# Fitting a nanobody to a methyltransferase surface, one replacement at a time

The surface covered here is mixed. Two helices offer leucines, a phenylalanine and lysines, and beside them runs a loop with two neighboring aspartates. The target is a methyltransferase domain protein from Bacteriovorax sp. DB6_IX, and the sequence shown may be only one domain of it. The binder is a nanobody. Both chains are numbered sequentially from their first residue as shown, not by an antibody scheme.

Target sequence: MDQRFDIFVDSHLLHCLGSLKSVQEYLLKLKSVARPGARIIIETMVISKGLLKSDSMCRDDGYIIKDLLGVGRRIIFDGRFIENLVLKLGFRIDYLNFPVGAKFVLDGKRVESLESDPDVIQLILRIP

Starting nanobody: EVQLVESGGGLVQPGGSLRLSCAASGSDLIFLVEAWYRQAPGKGRELVAGIRYNGRTNYADSVKGRFTISRDNAKNTLYLQMNSLRPEDTAVYYCAFGFSGSFKPGDFDYWGQGTLVTVSS

Folding the sequences together gives this model.
Amino acid sequence: MDQRFDIFVDSHLLHCLGSLKSVQEYLLKLKSVARPGARIIIETMVISKGLLKSDSMCRDDGYIIKDLLGVGRRIIFDGRFIENLVLKLGFRIDYLNFPVGAKFVLDGKRVESLESDPDVIQLILRIP
Amino acid sequence: EVQLVESGGGLVQPGGSLRLSCAASGSDLIFLVEAWYRQAPGKGRELVAGIRYNGRTNYADSVKGRFTISRDNAKNTLYLQMNSLRPEDTAVYYCAFGFSGSFKPGDFDYWGQGTLVTVSS
């Protein structure tokens, strides 16, 4: 796709990319096809306190990978890691929020969230 | 494509110092781990020193206190300062960069070609 764009909406795509390499390549690709001043609207999974408590692998890597039965592979970031990552990749952050009580339910067969389900981060990035 | 190029190897007398450099080019990607490995003749490849995205460092016991790993983010360059060199430090030294957070050799995404360090009188 060679067209330039002013606004991108990432409706839960980021956490489906399955690796830190793919996430970075995706974001840099969006930068390459965007006009200066373009915005990227992102909502994605972040490590919750409940997830951190229940999964010792959350402690050291800035993200985890979950391979979820019936749902697929997810990358779930530490909130500070993803914030620092987008800044280091050269984006500005126009908006950042962790909506209180909002969760991604990781099991496609349940409606109610658990404390161990990921939290949500909302970002609006600007391409300088 | 990311390319890693080591430099700074050579012949040095015991007790001497060398500084190895590993320049990364070809991408703005951010790596979670960066490391130096070495392989002596007839031996397996071993971790010498590693540095994580958050700045935490790890060292092999045989080099603690003598070697220092560091990173210059502006130049996208990894360094290994090697002091008080010993004959047993003789090896080919490799840099490696990875996304996974693991220091297992098979989990690194990119490797340099290697630079030879010889410590001999």

In the starting model, the first binding loop (CDR1) lay against the helices. Binder Leu29 touched target Gln24, and binder Ile30 rested on target Leu85 and Lys88 while its backbone hydrogen-bonded to Gln24. Binder Leu32 sat among target Leu20, Asp61, Tyr63 and Phe81. In CDR2, binder Arg52 and Arg56 formed salt bridges with target Asp61 and Asp60, and binder Tyr53 covered Phe81. In CDR3, binder Phe99 lay on target Leu20 and Lys21, with its backbone hydrogen-bonded to Tyr63.

Every structure and every change in binding described here comes from a prediction model's rating of the variant's interface, not from an experiment. Each mutant was compared with the best design so far, called the parent sequence.

## R56I and F99L

This mutant combined a CDR2 replacement, R56I, with a CDR3 replacement, F99L. Its predicted binding was about the same as the parent sequence's, so neither replacement was kept. Ile56 had no steady contact, which cost the salt bridge to target Asp60. Leu99 still touched Lys21 and kept the backbone hydrogen bond to Tyr63, but it gave up Leu20. Elsewhere, binder Asp28 gained a contact with target Leu28, and binder Ile30 gained one with Gln24. These gains may have offset the losses.

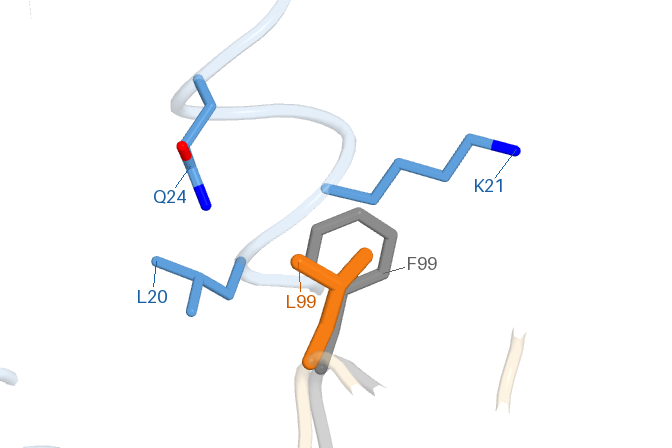
F99L in close-up, with the old side chain in gray, the new one in orange and target residues Leu20, Lys21 and Gln24 in blue. Each close-up shows one of several predicted models, with close polar atoms joined by dashes; the discussion ignores those that don't recur across predictions.

## L29V, R56M and F99R

Three replacements came together here: L29V in CDR1, R56M in CDR2 and F99R in CDR3. The mutant was predicted to bind more weakly, and the parent sequence stayed as it was. In the parent, these positions supplied the contact with target Gln24, the salt bridge to Asp60 and the cover over Leu20 and Lys21. The model placed the mutant too uncertainly for its new contacts to be read. One plausible problem is that arginine at 99 brought a positive charge toward Lys21, which is also positive, but the three effects cannot be separated.

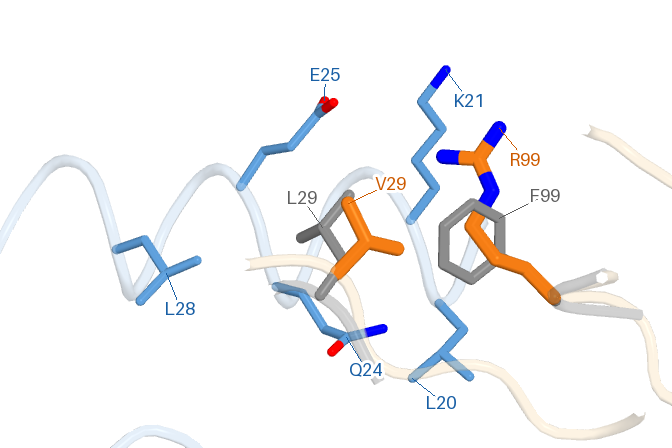
F99R and L29V laid onto the earlier design's pose, with target residues Leu20, Lys21, Gln24, Glu25 and Leu28.

## N54S

N54S exchanged one small polar CDR2 residue for another. No real change in binding was predicted, and the parent sequence was retained. Neither Asn54 nor Ser54 had a steady contact with the target, so the replacement probably had little to act on.

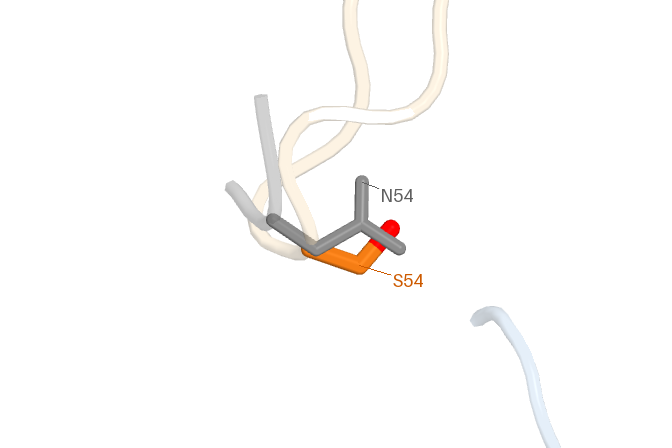
N54S in close-up, where no target residue is close enough to be drawn.

## Y53R

In CDR2, the aromatic Tyr53 gave way to a long, charged arginine. The mutant was rated level with the parent sequence, which was not changed. Tyr53 had covered target Phe81, whereas Arg53 only brushed Lys88, and binder Ile30 lost its own contact with Lys88. The contacts do not explain why these losses carried no predicted cost.

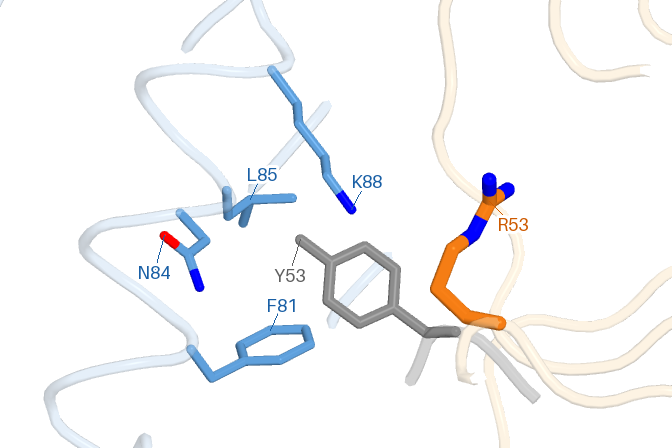
Y53R in close-up, with target residues Phe81, Asn84, Leu85 and Lys88.

## L29V and L32N

Both replacements fell in CDR1: L29V trimmed one greasy side chain, and L32N made another polar. Together they gave a poorer predicted binder, and the parent sequence was kept. Leu29 had touched target Gln24, while Leu32 had nestled among Leu20, Asp61, Tyr63 and Phe81. No reliable placement emerged for the mutant. Polar asparagine was probably a poor match for the greasy side chains of Leu20 and Phe81, although L29V may have contributed.

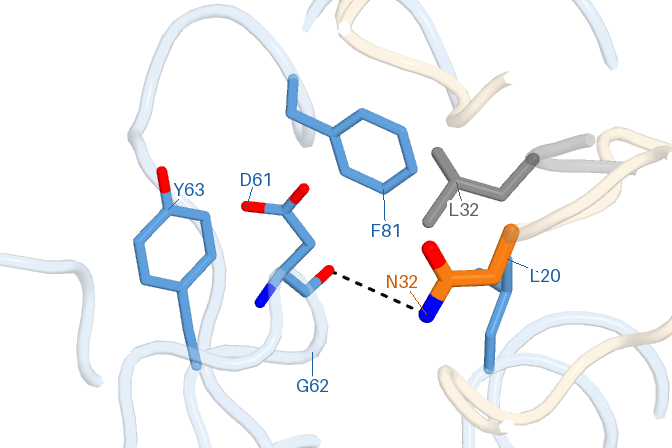
L32N in close-up, with target residues Leu20, Asp61, Gly62, Tyr63 and Phe81.

## D28T, G98A and S100T

This mutant carried D28T in CDR1 with G98A and S100T in CDR3. It was predicted to bind more tightly, so all three replacements were carried into the new parent sequence. The listed contacts barely changed. Residue 28 grazed target Leu28 and Leu89 before and after, residue 98 had no steady contact, and residue 100 grazed Tyr63 in both versions. The contacts therefore do not account for the gain. Removing aspartate's charge beside two leucines may have helped, but no mutant tested the three replacements separately.

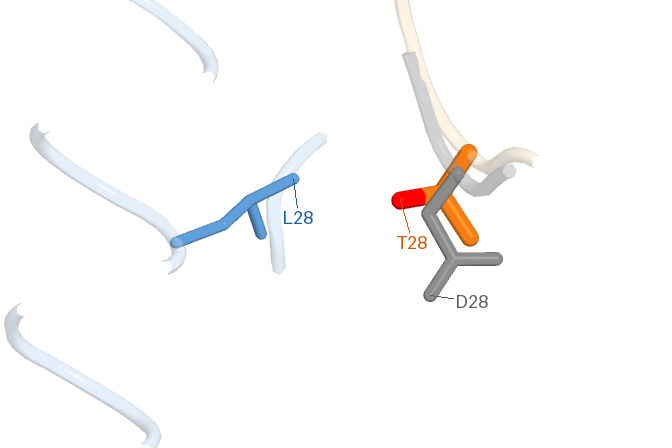
D28T in close-up, with target residue Leu28.

## L29N and T100S

L29N put a polar side chain in CDR1, and T100S returned CDR3 position 100 to the serine of the starting design. Predicted binding fell sharply, and the parent sequence was unchanged. Leu29 had rested on target Gln24 and Thr100 had grazed Tyr63, but the mutant's own contacts could not be assigned with confidence. Asparagine lacks leucine's greasy surface, which may be part of the reason. The share due to T100S is unknown.

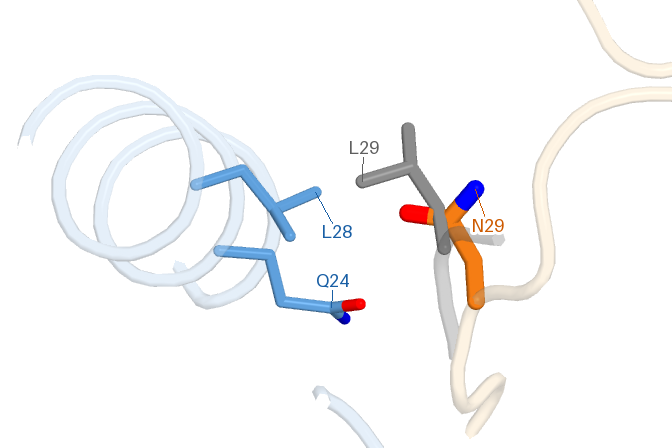
L29N in close-up, with target residues Gln24 and Leu28.

## R52K and F99R

Here a CDR2 arginine became lysine, and the CDR3 phenylalanine became arginine. The result was a much poorer predicted binder, and neither replacement was kept. Arg52 had formed a salt bridge with target Asp61, while Phe99 had covered Leu20 and Lys21 and hydrogen-bonded to Tyr63 through its backbone. The mutant's pose was too uncertain to show what survived. Since lysine keeps the positive charge at 52, the likelier difficulty was a second positive charge near Lys21, though the pair was not split.

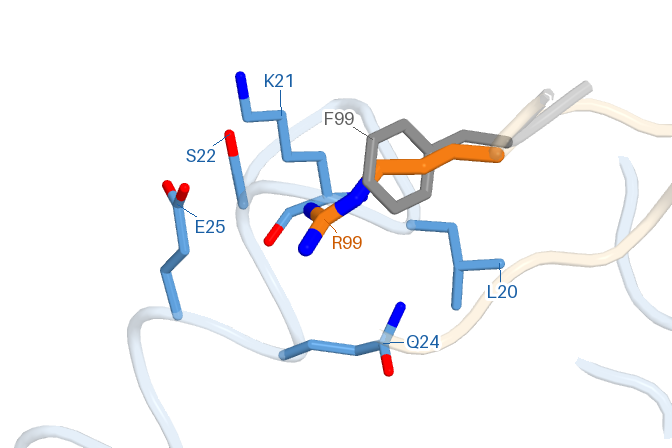
F99R laid onto the earlier design's pose, with target residues Leu20, Lys21, Ser22, Gln24 and Glu25.

## L29F and F99D

L29F enlarged a greasy CDR1 side chain, and F99D replaced the CDR3 aromatic with a small acidic one. This mutant was predicted to bind far more weakly, and the parent sequence stood. The contacts at stake were Leu29 with target Gln24, and Phe99 with Leu20, Lys21 and the backbone-bonded Tyr63. What replaced them could not be read from the model. Charged aspartate probably suited Leu20 poorly, but this mutant alone cannot assign the loss to either replacement.

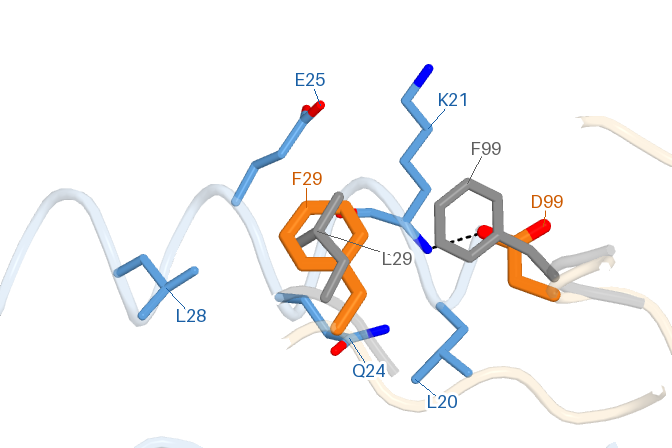
F99D and L29F in close-up, with target residues Leu20, Lys21, Gln24, Glu25 and Leu28.

## R56D and Y110D

Two acidic side chains were introduced, R56D in CDR2 and Y110D near the end of CDR3. The mutant was a poorer predicted binder, and the parent sequence was retained. Arg56 had formed a salt bridge with target Asp60, and Tyr110 had grazed Lys21. Neither new aspartate made a steady contact. At 56, the replacement set one negative charge near another, which probably hurt, although Y110D could have added to the loss.

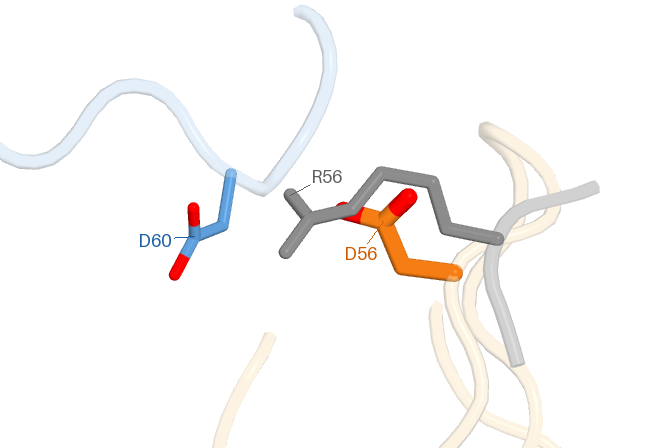
R56D in close-up, with target residue Asp60.

## T28I and L29F

These neighboring CDR1 replacements both added greasy bulk. The mutant was predicted to bind more tightly than the parent sequence, and both replacements were carried forward. Ile28 still only grazed the target, but its light contacts now included Lys88 as well as Leu28 and Leu89. Phe29 reached further than leucine had, touching Glu25 and Leu28 in addition to Gln24. The larger greasy surface is a reasonable explanation, with the credit shared between the two. L29F had also been part of the sharply weaker pair with F99D, so its effect may depend on what accompanies it.

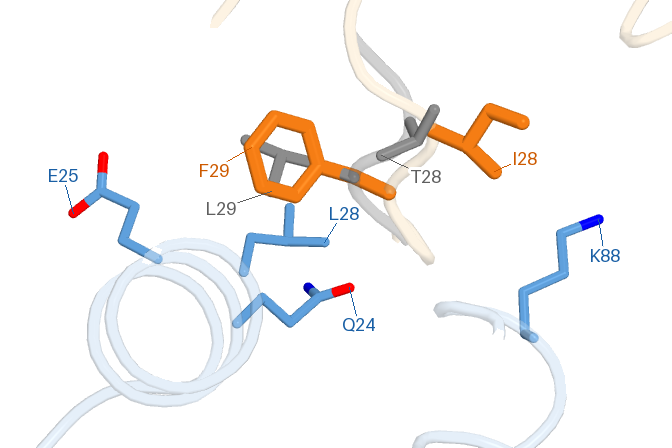
L29F and T28I in close-up, with target residues Gln24, Glu25, Leu28 and Lys88.

## Y53T

At CDR2 position 53, tyrosine was replaced by the much smaller threonine. Binding was predicted to weaken, and the parent sequence kept its tyrosine. Tyr53 had covered target Phe81, while Thr53 made no steady contact. Threonine is probably too small to replace the aromatic side chain's cover. Because this was a single replacement, the predicted loss belongs to it.

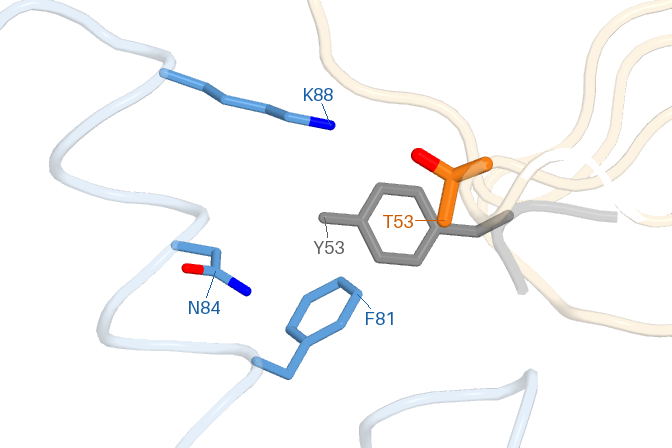
Y53T in close-up, with target residues Phe81, Asn84 and Lys88.

## I30D and G101D

I30D placed an acidic side chain in CDR1, and G101D placed another in CDR3. The mutant was predicted to bind far more weakly, so the parent sequence was not altered. Ile30 had rested on target Leu85 and Lys88, with its backbone hydrogen-bonded to Gln24, and Gly101 had grazed Asp61. The model offered no trustworthy view of the new contacts. Charge beside greasy Leu85 was probably unfavorable, but G101D may also have contributed.

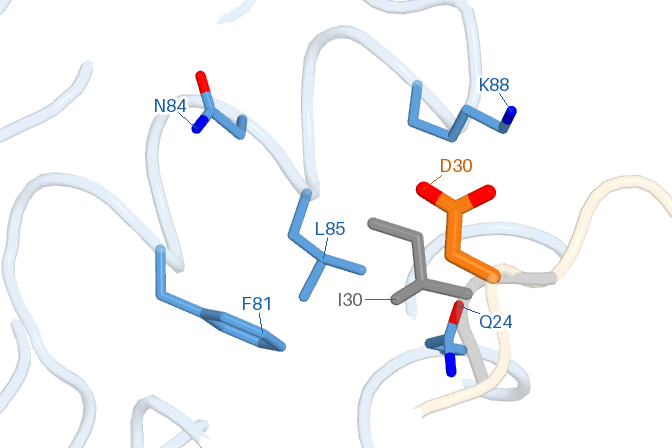
I30D laid onto the earlier design's pose, with target residues Gln24, Phe81, Asn84, Leu85 and Lys88.

## L32M

L32M exchanged one greasy CDR1 side chain for a more flexible one. Predicted binding was essentially unchanged, and leucine stayed in the parent sequence. Met32 touched the same target residues as Leu32: Leu20, Asp61, Tyr63 and Phe81. The shared greasy character probably explains the similar result.

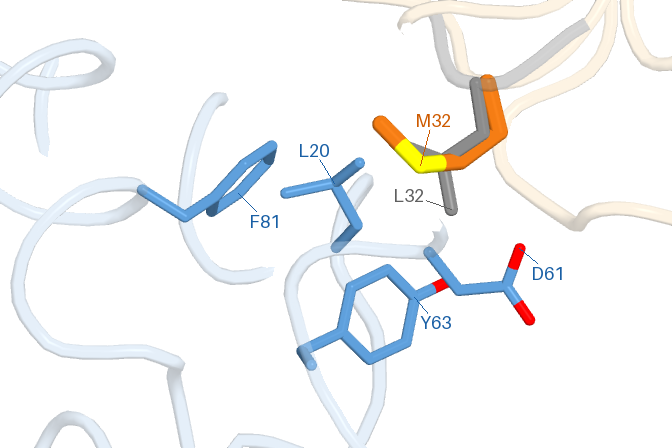
L32M in close-up, with target residues Leu20, Asp61, Tyr63 and Phe81.

## L32I

At the same CDR1 position, L32I kept the side chain's size and greasiness but moved its branch point. This mutant was a better predicted binder, and isoleucine entered the parent sequence. Ile32 touched the same four target residues as leucine, so the contact list does not explain the improvement. A better fit of the side chain's shape is possible. As the only replacement, L32I accounts for the whole predicted gain.

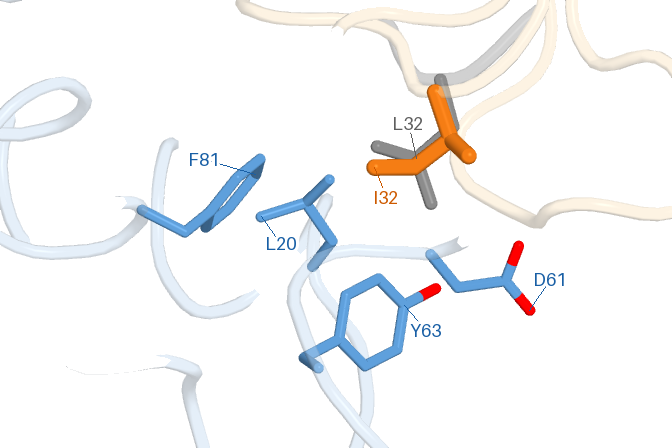
L32I in close-up, with target residues Leu20, Asp61, Tyr63 and Phe81.

## I30K, R52Q and F99Y

This mutant changed all three binding loops: I30K in CDR1, R52Q in CDR2 and F99Y in CDR3. It was predicted to bind far more weakly, and none of the replacements was kept. In the parent sequence, Ile30 touched target Phe81, Leu85 and Lys88, Arg52 paired with Asp61, and Phe99 covered Leu20 and Lys21. The backbones of residues 30 and 99 also hydrogen-bonded to Gln24 and Tyr63. The mutant's contacts were too poorly defined to compare. Glutamine's lack of charge would remove the salt bridge to Asp61, a likely cost, but the other two replacements cannot be excluded.

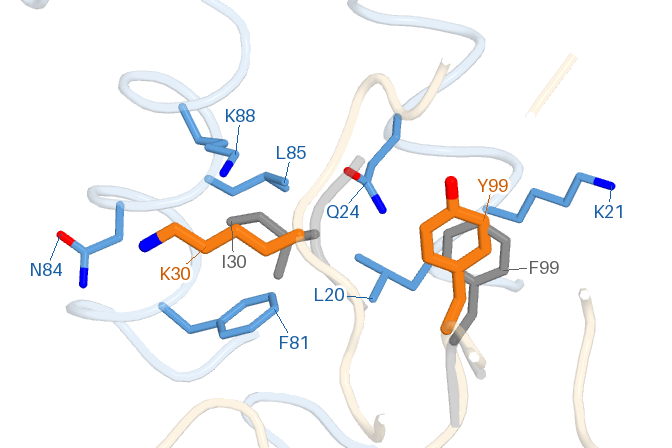
F99Y and I30K laid onto the earlier design's pose, with target residues Leu20, Lys21, Gln24, Phe81, Asn84, Leu85 and Lys88.

## The final sequence

The best design carried D28I, L29F, L32I, G98A and S100T relative to the start, and was predicted to bind far more tightly than the starting nanobody.

Final nanobody: EVQLVESGGGLVQPGGSLRLSCAASGSIFIFIVEAWYRQAPGKGRELVAGIRYNGRTNYADSVKGRFTISRDNAKNTLYLQMNSLRPEDTAVYYCAFAFTGSFKPGDFDYWGQGTLVTVSS

Its modelled interface, held with moderate confidence, kept both arginine salt bridges. Binder Tyr53 touched target Asp61, Gly62 and Phe81, and its side chain hydrogen-bonded to the backbone of Gly62.

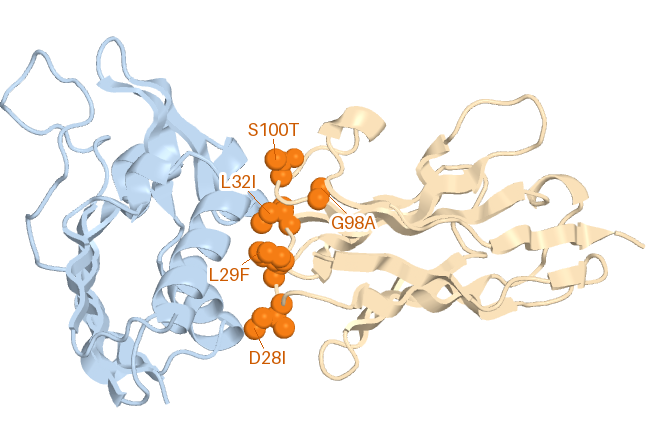
The whole final complex, with the target in pale blue, the binder in pale orange and the side chains that differ from the start as orange spheres.

## What this target wants from a binder

The predictions favor a greasy CDR1 against the two helices. Position 32 has the clearest evidence: isoleucine did better than leucine, methionine matched leucine, and polar asparagine appeared only in a weaker pair. Isoleucine at 28 and phenylalanine at 29 improved the prediction together, so their separate worth is unknown. Isoleucine suits position 30, where aspartate and lysine each appeared only in much weaker combinations.

In CDR2, the model favors arginine at 52 and 56, facing target Asp61 and Asp60. The support is indirect, since neither was changed alone, and losing the salt bridge at 56 was tolerated alongside F99L. An acidic side chain at 56 looks best avoided. Tyrosine suits position 53: threonine was predicted to be worse there, though arginine held level in the starting design.

In CDR3, a greasy side chain at 99 fits the surface of Leu20 and Lys21. Phenylalanine was kept, and leucine was tolerated alongside R56I. Arginine, aspartate and tyrosine appeared there only in weaker combinations, so caution is warranted, not a firm ban. Alanine at 98 and threonine at 100 came with a gain they shared with D28T, and their own contributions remain open.